# Editing a nanobody against a metal-sensitive transcriptional regulator

A lone aspartate stood out in the binding site on this metal-sensitive transcriptional regulator, a negative charge on helices otherwise lined with hydrophobic, basic and small polar side chains. Every structure and binding outcome described here was computed, and none came from an experiment.

Target sequence: MAPEQEQQGSETMAGKHGYSDDKQKHLNRLRRIEGQIRGLQRMVEDDQYCIDVLTQTSAVNKALRSFALSMLDEHLKHCVAHAVANGGDEADEKVREASDAIARLVRS

Starting nanobody (VHH): EVQLVESGGGLVQPGRSLTLSCAASGFTLSDAIMGWYRQAPGKQRELVAAIRYVITAYADSVKGRFTISRDNAKNSIYLQMNSLRPEDTALYYCAALLMSTGDDYWGQGTQVTVSS

The two are predicted to dock like this:
């Protein structure tokens, strides 16, 4: 098969198993978070107590953070695998990219 | 129960080295992003270094001087601090960000003072 058949226009299935399986898992988590945000909208519409809204807001923030960590960890695993398989300048750039991603996420 | 216990801080002269240690319990290091943060008097806490798998990240101010490392068998991380400067004086915290929950945990901190 032609390796790295990158797309040429629309998002195709040219990516392999990793794209498809990981993508659906991430979309499912986002749909759950969307539902939590819609719940917040209803609480505000219904004039719920501020404390209850803040509690739900904290739950949504935690869900988003967990999603972001999942995305980061998947990316880091790919960067490590790429560096082991290929070496050279491309591997060094992937490691640098991963380091920047870690720093961005863990800064408050 | 998650605990992080730092050690190895102290008073050192400029240009010298120190090694900080952090022993973790209640979780396995492979389940977290581990890091070192520091807070100088009157300043905000800042990231010093972080590690996940073999990937490390450093604050610009410490690159080339500080090295974070991990020993999974001892469930511990370390910070090797070389060429210390007075501006490295701070309370240094070990931190863990658990991947499964997004919760972060902090140690009590260990003081590093760099002075003549």
């Amino acid at each position: 098969m032609a390796p790295e058949q990158e797309q040429q226009g629309s998002e195709t299935m040219a990516g392999k198993h990793g794209y498809s399986d990981d993508k659906q898992k991430h979309l499912n988590r986002l749909r759950r978070i969307e539902g939590q945000i819609r719940g917040l909208q209803r609480m505000v519409e219904d004039d719920q107590y501020c404390i209850d809204v803040l509690t739900q807001t904290s739950a949504v923030n935690k869900a988003l953070r967990s999603f972001a960590l999942s995305m980061l960890d998947e990316h880091l695993k790919h960067c490590v695998a790429h560096a082991v398989a290929n070496g050279g300048d491309e591997a060094d750039e992937k490691v640098r990219e991963a380091s920047d991603a870690i720093a961005r996420l863990v800064r408050s | 129960e998650v605990q992080l216990v730092e050690s190895g801080g102290g008073l050192v002269q400029p240009g010298r080295s120190l090694t900080l240690s952090c022993a973790a319990s209640g979780f396995t290091l492979s389940d977290a992003i581990m890091g070192w943060y520091r807070q100088a008097p009157g300043k905000q806490r800042e990231l010093v270094a972080a590690i996940r798998y073999v990937i490390t990240a450093y604050a610009d101010s410490v690159k080339g001087r500080f090295t974070i490392s991990r020993d999974n068998a001892k469930n511990s991380i370390y910070l090797q601090m070389n060429s210390l400067r007075p501006e490295d004086t701070a309370l240094y915290y070990c931190a863990a960000l658990l991947m499964s929950t997004g919760d972060d945990y902090w140690g009590q901190g260990t003081q590093v003072t760099v002075s003549s």

Numbering runs sequentially along each chain, without an antibody scheme. In the starting model, the binder's CDR2 loop met that aspartate, target D73, with R52 and Y53, and set I55 against a hydrophobic patch. CDR3 lay along the target helix bearing K62, R65 and L69, while I33 of CDR1 and framework residues Y37 and L47 gathered around target V106. Each candidate was made from and compared with the baseline, the best design up to that point.

Candidate 1. The edits were R52L and T56L, and the predicted verdict was an impaired binder. In CDR2, leucine 52 touched target L76 and I102 but could not replace the arginine's salt bridge to D73. Position 56 kept its backbone hydrogen bond to target S99. The lost charge pair was the likelier cause, though neither edit was tested alone.

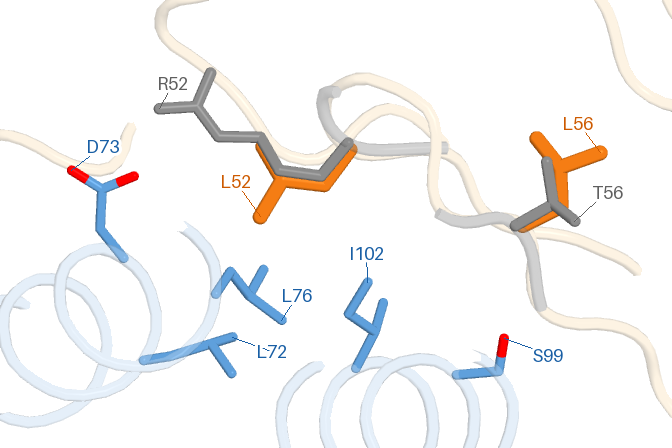
R52L and T56L near target L72, D73, L76, S99 and I102, with old side chains gray, new ones orange and target residues blue. The close-ups each come from a single predicted structure, whose polar contacts are dashed; some don't hold up in repeat predictions, and the text doesn't count them.

Candidate 2. The binder with I55H and M99F was predicted to underperform the baseline by a wide margin. I55 in CDR2 had rested on target V80, V95, A98, S99 and I102, and M99 in CDR3 on target L69 and D73. The candidate could not be placed reliably. A polar histidine on a greasy patch, a rigid ring replacing a flexible methionine, or both may have been responsible.

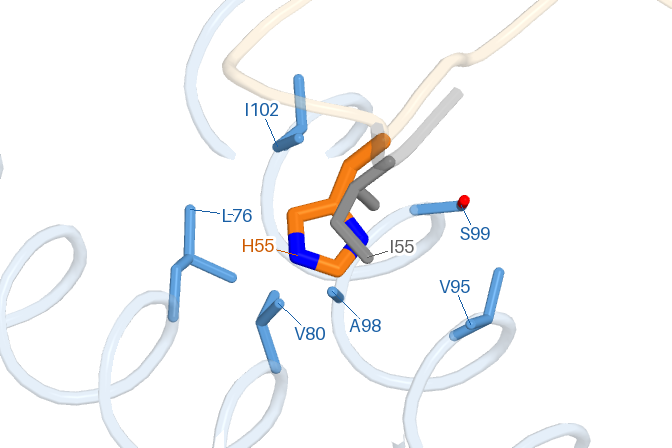
I55H near target L76, V80, V95, A98, S99 and I102.

Candidate 3. With I33P and T56R, computed affinity declined relative to the baseline. I33 in CDR1 had leaned on target V106, whereas proline only grazed L105 and V106. Arginine 56 preserved the backbone bond to target S99. Poorer packing at binder position 33 was a plausible explanation, but the paired edits left it unproven.

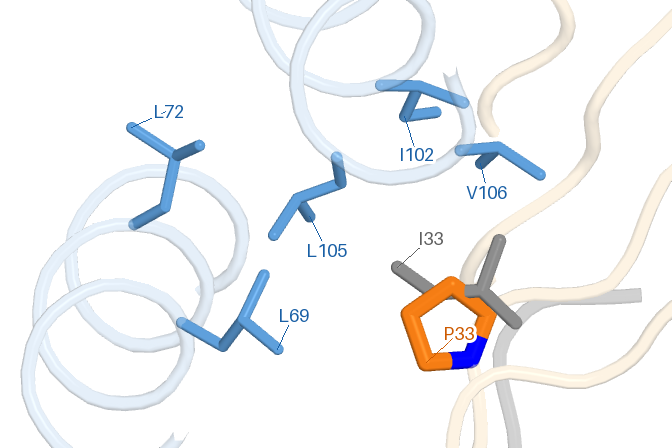
I33P near target L69, L72, I102, L105 and V106.

Candidate 4. The variant with R52G and L97G probably bound far worse, according to the prediction. The glycines removed CDR2's salt bridge to target D73 and the leucine that CDR3 had laid against target R65 and L69. No dependable binding pose emerged. Lost contacts and floppier loops could both have contributed.

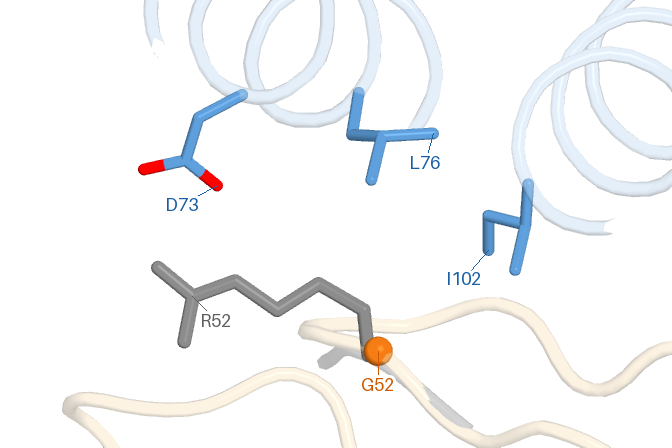
R52G, laid onto the earlier design's pose, with target D73, L76 and I102.

Candidate 5. For T56S, the modelled verdict was an equivalent binder. This CDR2 position bonded to target S99 through its backbone, which serine did just as threonine had, so the missing methyl group apparently mattered little. The starting design remained the baseline.

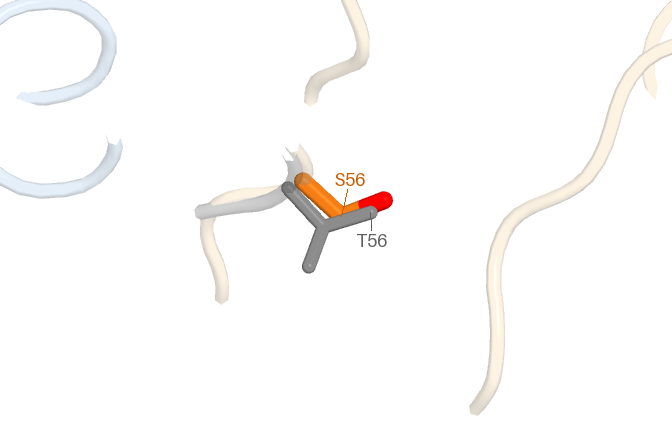
T56S, with no target residue near enough to be drawn.

Candidate 6. The binder with L97I was predicted to outbind the baseline. Moving the branch point of this CDR3 side chain kept its contact with target L69 and traded target R65 for V106. Binder D104 also gained a salt bridge to target R65. The arrangement plausibly suited both partners, with hydrocarbon meeting hydrocarbon and the arginine finding a carboxylate. L97I was carried forward.

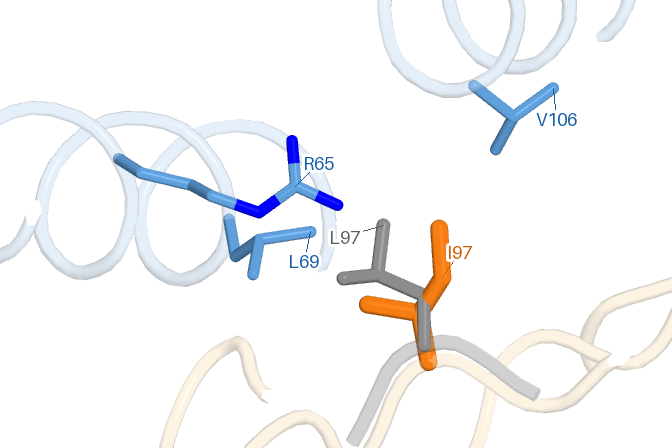
L97I with target R65, L69 and V106.

Candidate 7. In silico, the affinity of the variant with Y53D and T56P was on par with the baseline. Y53 in CDR2 had hydrogen-bonded to target D73 and touched L76 and K77, while its replacement put a negative charge beside D73. Proline 56 retained the backbone bond to target S99. New contacts elsewhere, including binder R52 against target I102, may have offset the repulsion, or the tyrosine may have contributed little. Neither edit was kept.

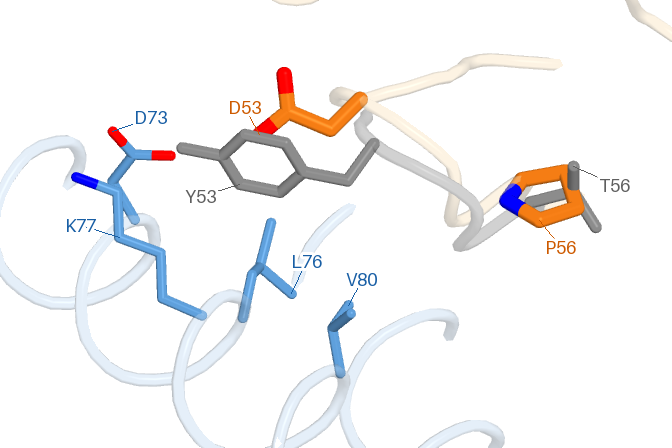
Y53D and T56P, with target D73, L76, K77 and V80.

Candidate 8. The I55P variant was expected to bind far worse. Isoleucine had reached from CDR2 across target L76, V80, A98, S99 and I102, but proline merely brushed S99. Neighbouring binder T56 also lost its backbone bond to that serine. Proline probably both uncovered the hydrophobic patch and distorted the loop.

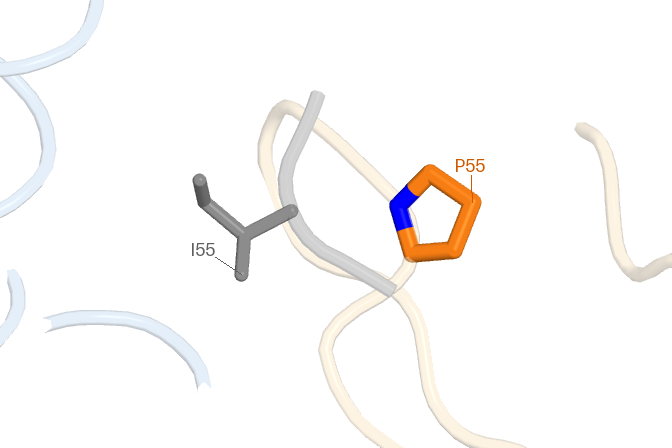
I55P, with the old binder laid onto the new pose and no target residue close enough to draw.

Candidate 9. The edit was I33Y, and the predicted verdict was an improved binder. Where isoleucine had reached only target V106, the CDR1 tyrosine lay against L69, L72, L76, I102 and V106 and hydrogen-bonded to the target backbone at L69 and D73. Tyrosine seemed to suit this hollow because its ring could fill nonpolar space while its hydroxyl found polar partners. I33Y joined L97I in the baseline.

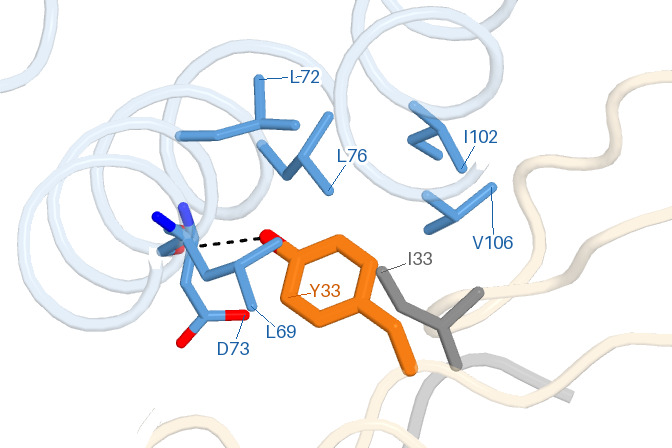
I33Y among target L69, L72, D73, L76, I102 and V106.

Candidate 10. The binder with Y53E and I55T matched the baseline in predicted binding. In CDR2, glutamate 53 made no lasting contact, giving up the tyrosine's bond to target D73. Threonine 55 sat against target L76, A98 and I102. Being branched like isoleucine, it may have preserved enough of the packing. The baseline did not change.

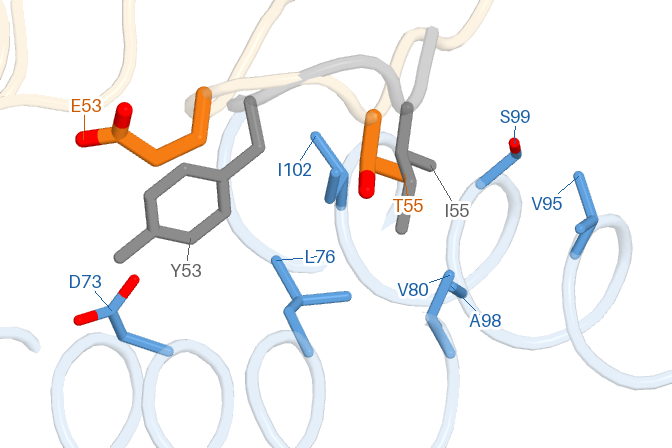
I55T and Y53E near target D73, L76, V80, A98 and I102.

Candidate 11. With Y33I and I55F, modelled affinity fell below the baseline. Phenylalanine 55 spread over target L76, C79, V80, V95, A98 and I102, but the return to isoleucine in CDR1 left position 33 touching only target V106. Since that reversal undid an earlier gain, it could explain the decline, leaving the phenylalanine's own effect unknown.

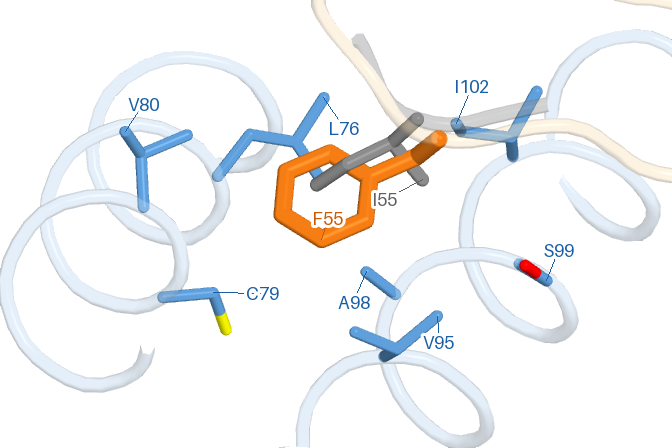
I55F near target L76, C79, V80, V95, A98 and I102.

Candidate 12. The T101D variant probably bound about equally, by the prediction. Old and new side chains alike only skimmed target K62 and S66 from CDR3. The added negative charge formed no salt bridge with the lysine, suggesting that an opposite charge in the vicinity was not enough. The edit was dropped.

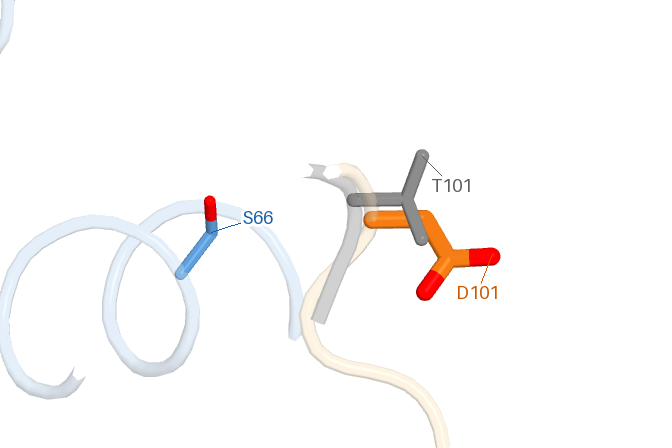
T101D beside target S66.

Candidate 13. For G102M, the computed verdict was an impaired binder. Methionine kept this CDR3 position's backbone bond to target R65 and added contacts with S66 and L69. However, binder I97 came away from target R65 and L69, and binder M99 lost a backbone bond to target S66. The added bulk seemed to displace its own neighbours.

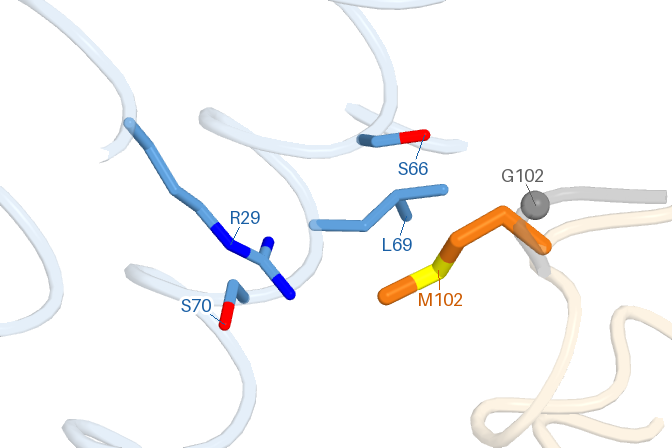
G102M, with the old binder laid onto the new pose, near target R29, S66, L69 and S70.

Candidate 14. The binder with Y33W and S100Y was predicted to fall far short of the baseline. Tryptophan in CDR1 covered the same hydrophobic residues as tyrosine but lacked its hydrogen bonds to the backbone of target L69 and D73. In CDR3, position 100 kept its backbone bond to target S66. The missing hydroxyl was a reasonable suspect, although the new ring at position 100 could not be cleared of blame.

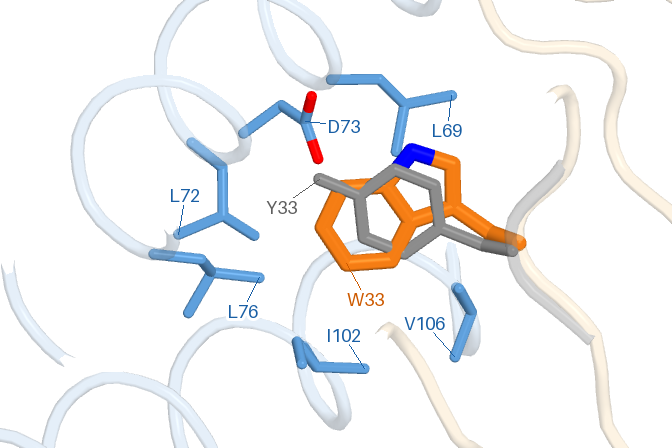
Y33W among target L69, L72, D73, L76, I102 and V106.

Candidate 15. With R52D and Y53F, computed affinity dropped far below the baseline. No trustworthy pose was found, so only the old CDR2 contacts offered clues. Aspartate replaced the positive partner of target D73 with a like charge, and phenylalanine removed the hydroxyl that had bonded to it. Earlier candidates had tolerated losing binder Y53, making charge reversal the likelier cause.

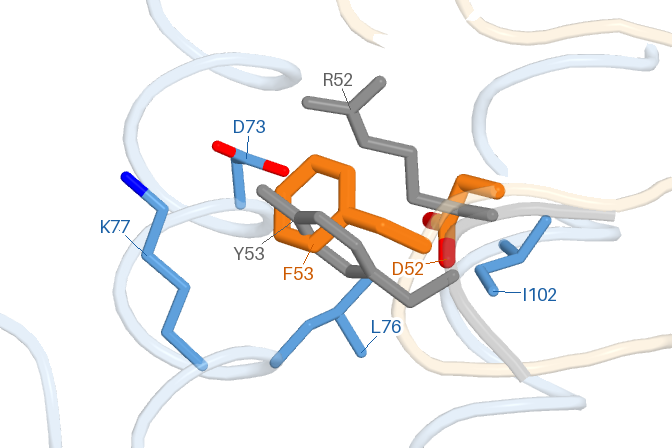
Y53F and R52D, laid onto the earlier design's pose, with target D73, L76, K77 and I102.

Candidate 16. The D103Q variant was expected to bind about as well as the baseline. The CDR3 salt bridge to target K62 became a hydrogen bond with the same lysine. A neutral polar partner appeared sufficient here, and the baseline kept its aspartate.

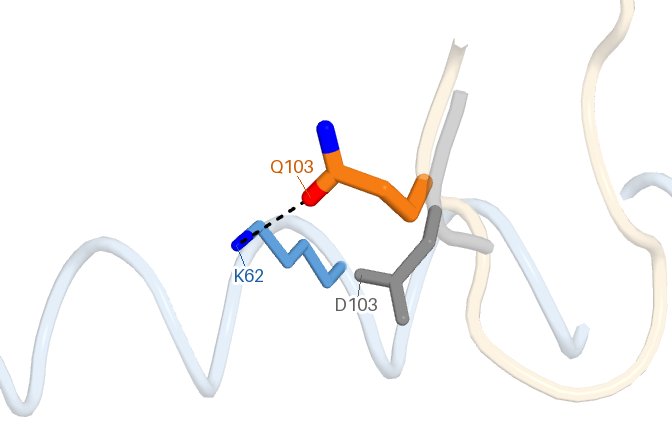
D103Q beside target K62.

Candidate 17. The edit was M99N, and the predicted verdict was an impaired binder. Asparagine kept this CDR3 position's contacts with target S66 and L69 and added a hydrogen bond to the backbone of S70, but no longer reached D73. The new bond probably failed to repay the loss of methionine's longer, nonpolar surface.

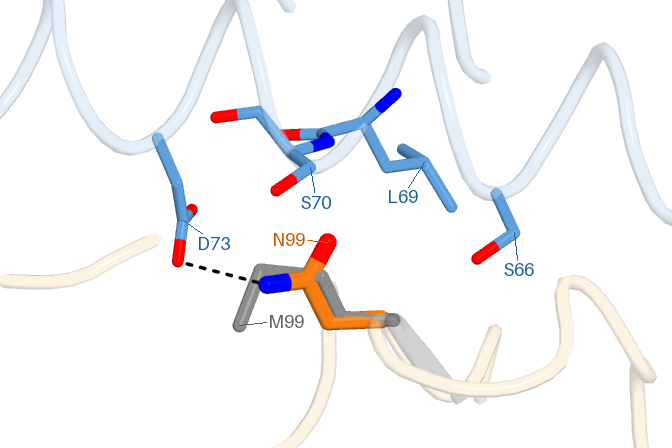
M99N with target S66, L69, S70 and D73.

Candidate 18. The binder with G102Y underperformed the baseline in the prediction. Like methionine before it, tyrosine gave this CDR3 position contacts with target S66 and L69. Meanwhile, binder I97 lost target R65, binder M99 its bond to target S66, and binder Y33 its bond to target L69. Again, a large side chain here seemed to unsettle the surrounding interface.

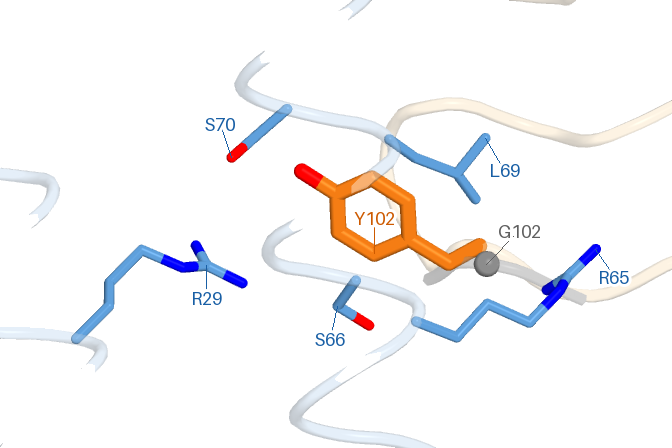
G102Y, with the old binder laid onto the new pose, near target R29, R65, S66, L69 and S70.

Candidate 19. With Y53S and T56S, computed affinity improved over the baseline. In CDR2, serine 53 gave up the tyrosine's contacts with target D73, L76 and K77, while serine 56 kept the backbone bond to target S99. The contacts did not explain the gain. T56S alone had been neutral in an earlier baseline, which pointed tentatively to Y53S or the combination. Both edits were kept.

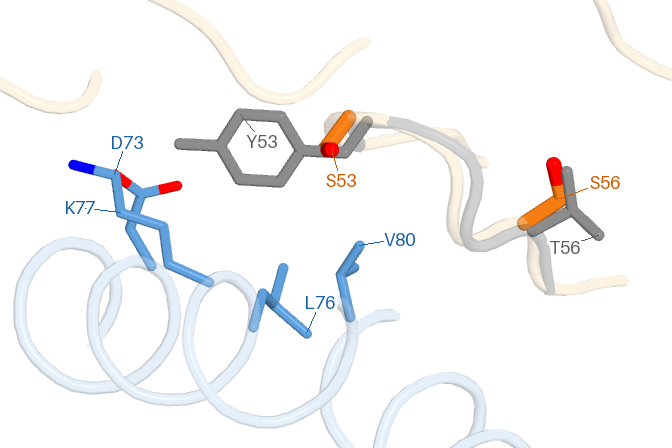
Y53S and T56S, with target D73, L76, K77 and V80.

The best design overall combined I33Y, Y53S, T56S and L97I. It was predicted to bind far better than the starting nanobody, and its interface was modelled with confidence.

Final sequence: EVQLVESGGGLVQPGRSLTLSCAASGFTLSDAYMGWYRQAPGKQRELVAAIRSVISAYADSVKGRFTISRDNAKNSIYLQMNSLRPEDTALYYCAAILMSTGDDYWGQGTQVTVSS

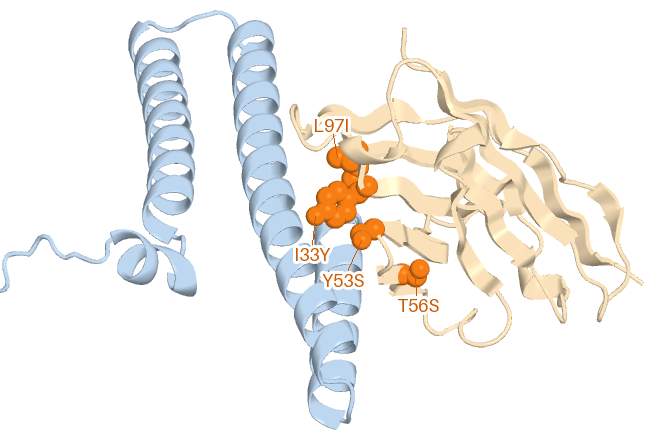
The whole final complex, with the target pale blue, the binder pale orange and side chains that differ from the start as orange spheres.

The predictions favored a binder that covered the target's hydrophobic surface while meeting its aspartate with a positive charge. That meant tyrosine at binder position 33, combining ring packing with hydrogen bonds to the target backbone, and arginine at 52, paired with target D73. Every candidate that replaced this arginine fared worse, though always alongside another edit. Isoleucine suited binder position 55, where threonine was tolerated in a paired edit. Isoleucine at 97 and methionine at 99 covered target L69, while framework Y37 and L47, never edited, stayed against target V106.

Other binder positions allowed more freedom. Position 56 bonded through its backbone, position 53 needed no target contact, aspartate at 101 made little difference, and 103 accepted either aspartate or glutamine opposite target K62. The predictions argued against proline at 55, asparagine at 99 and bulky replacements for glycine 102, and less certainly against proline or tryptophan at 33. They favored side chains that added contacts without dislodging those their neighbours already made.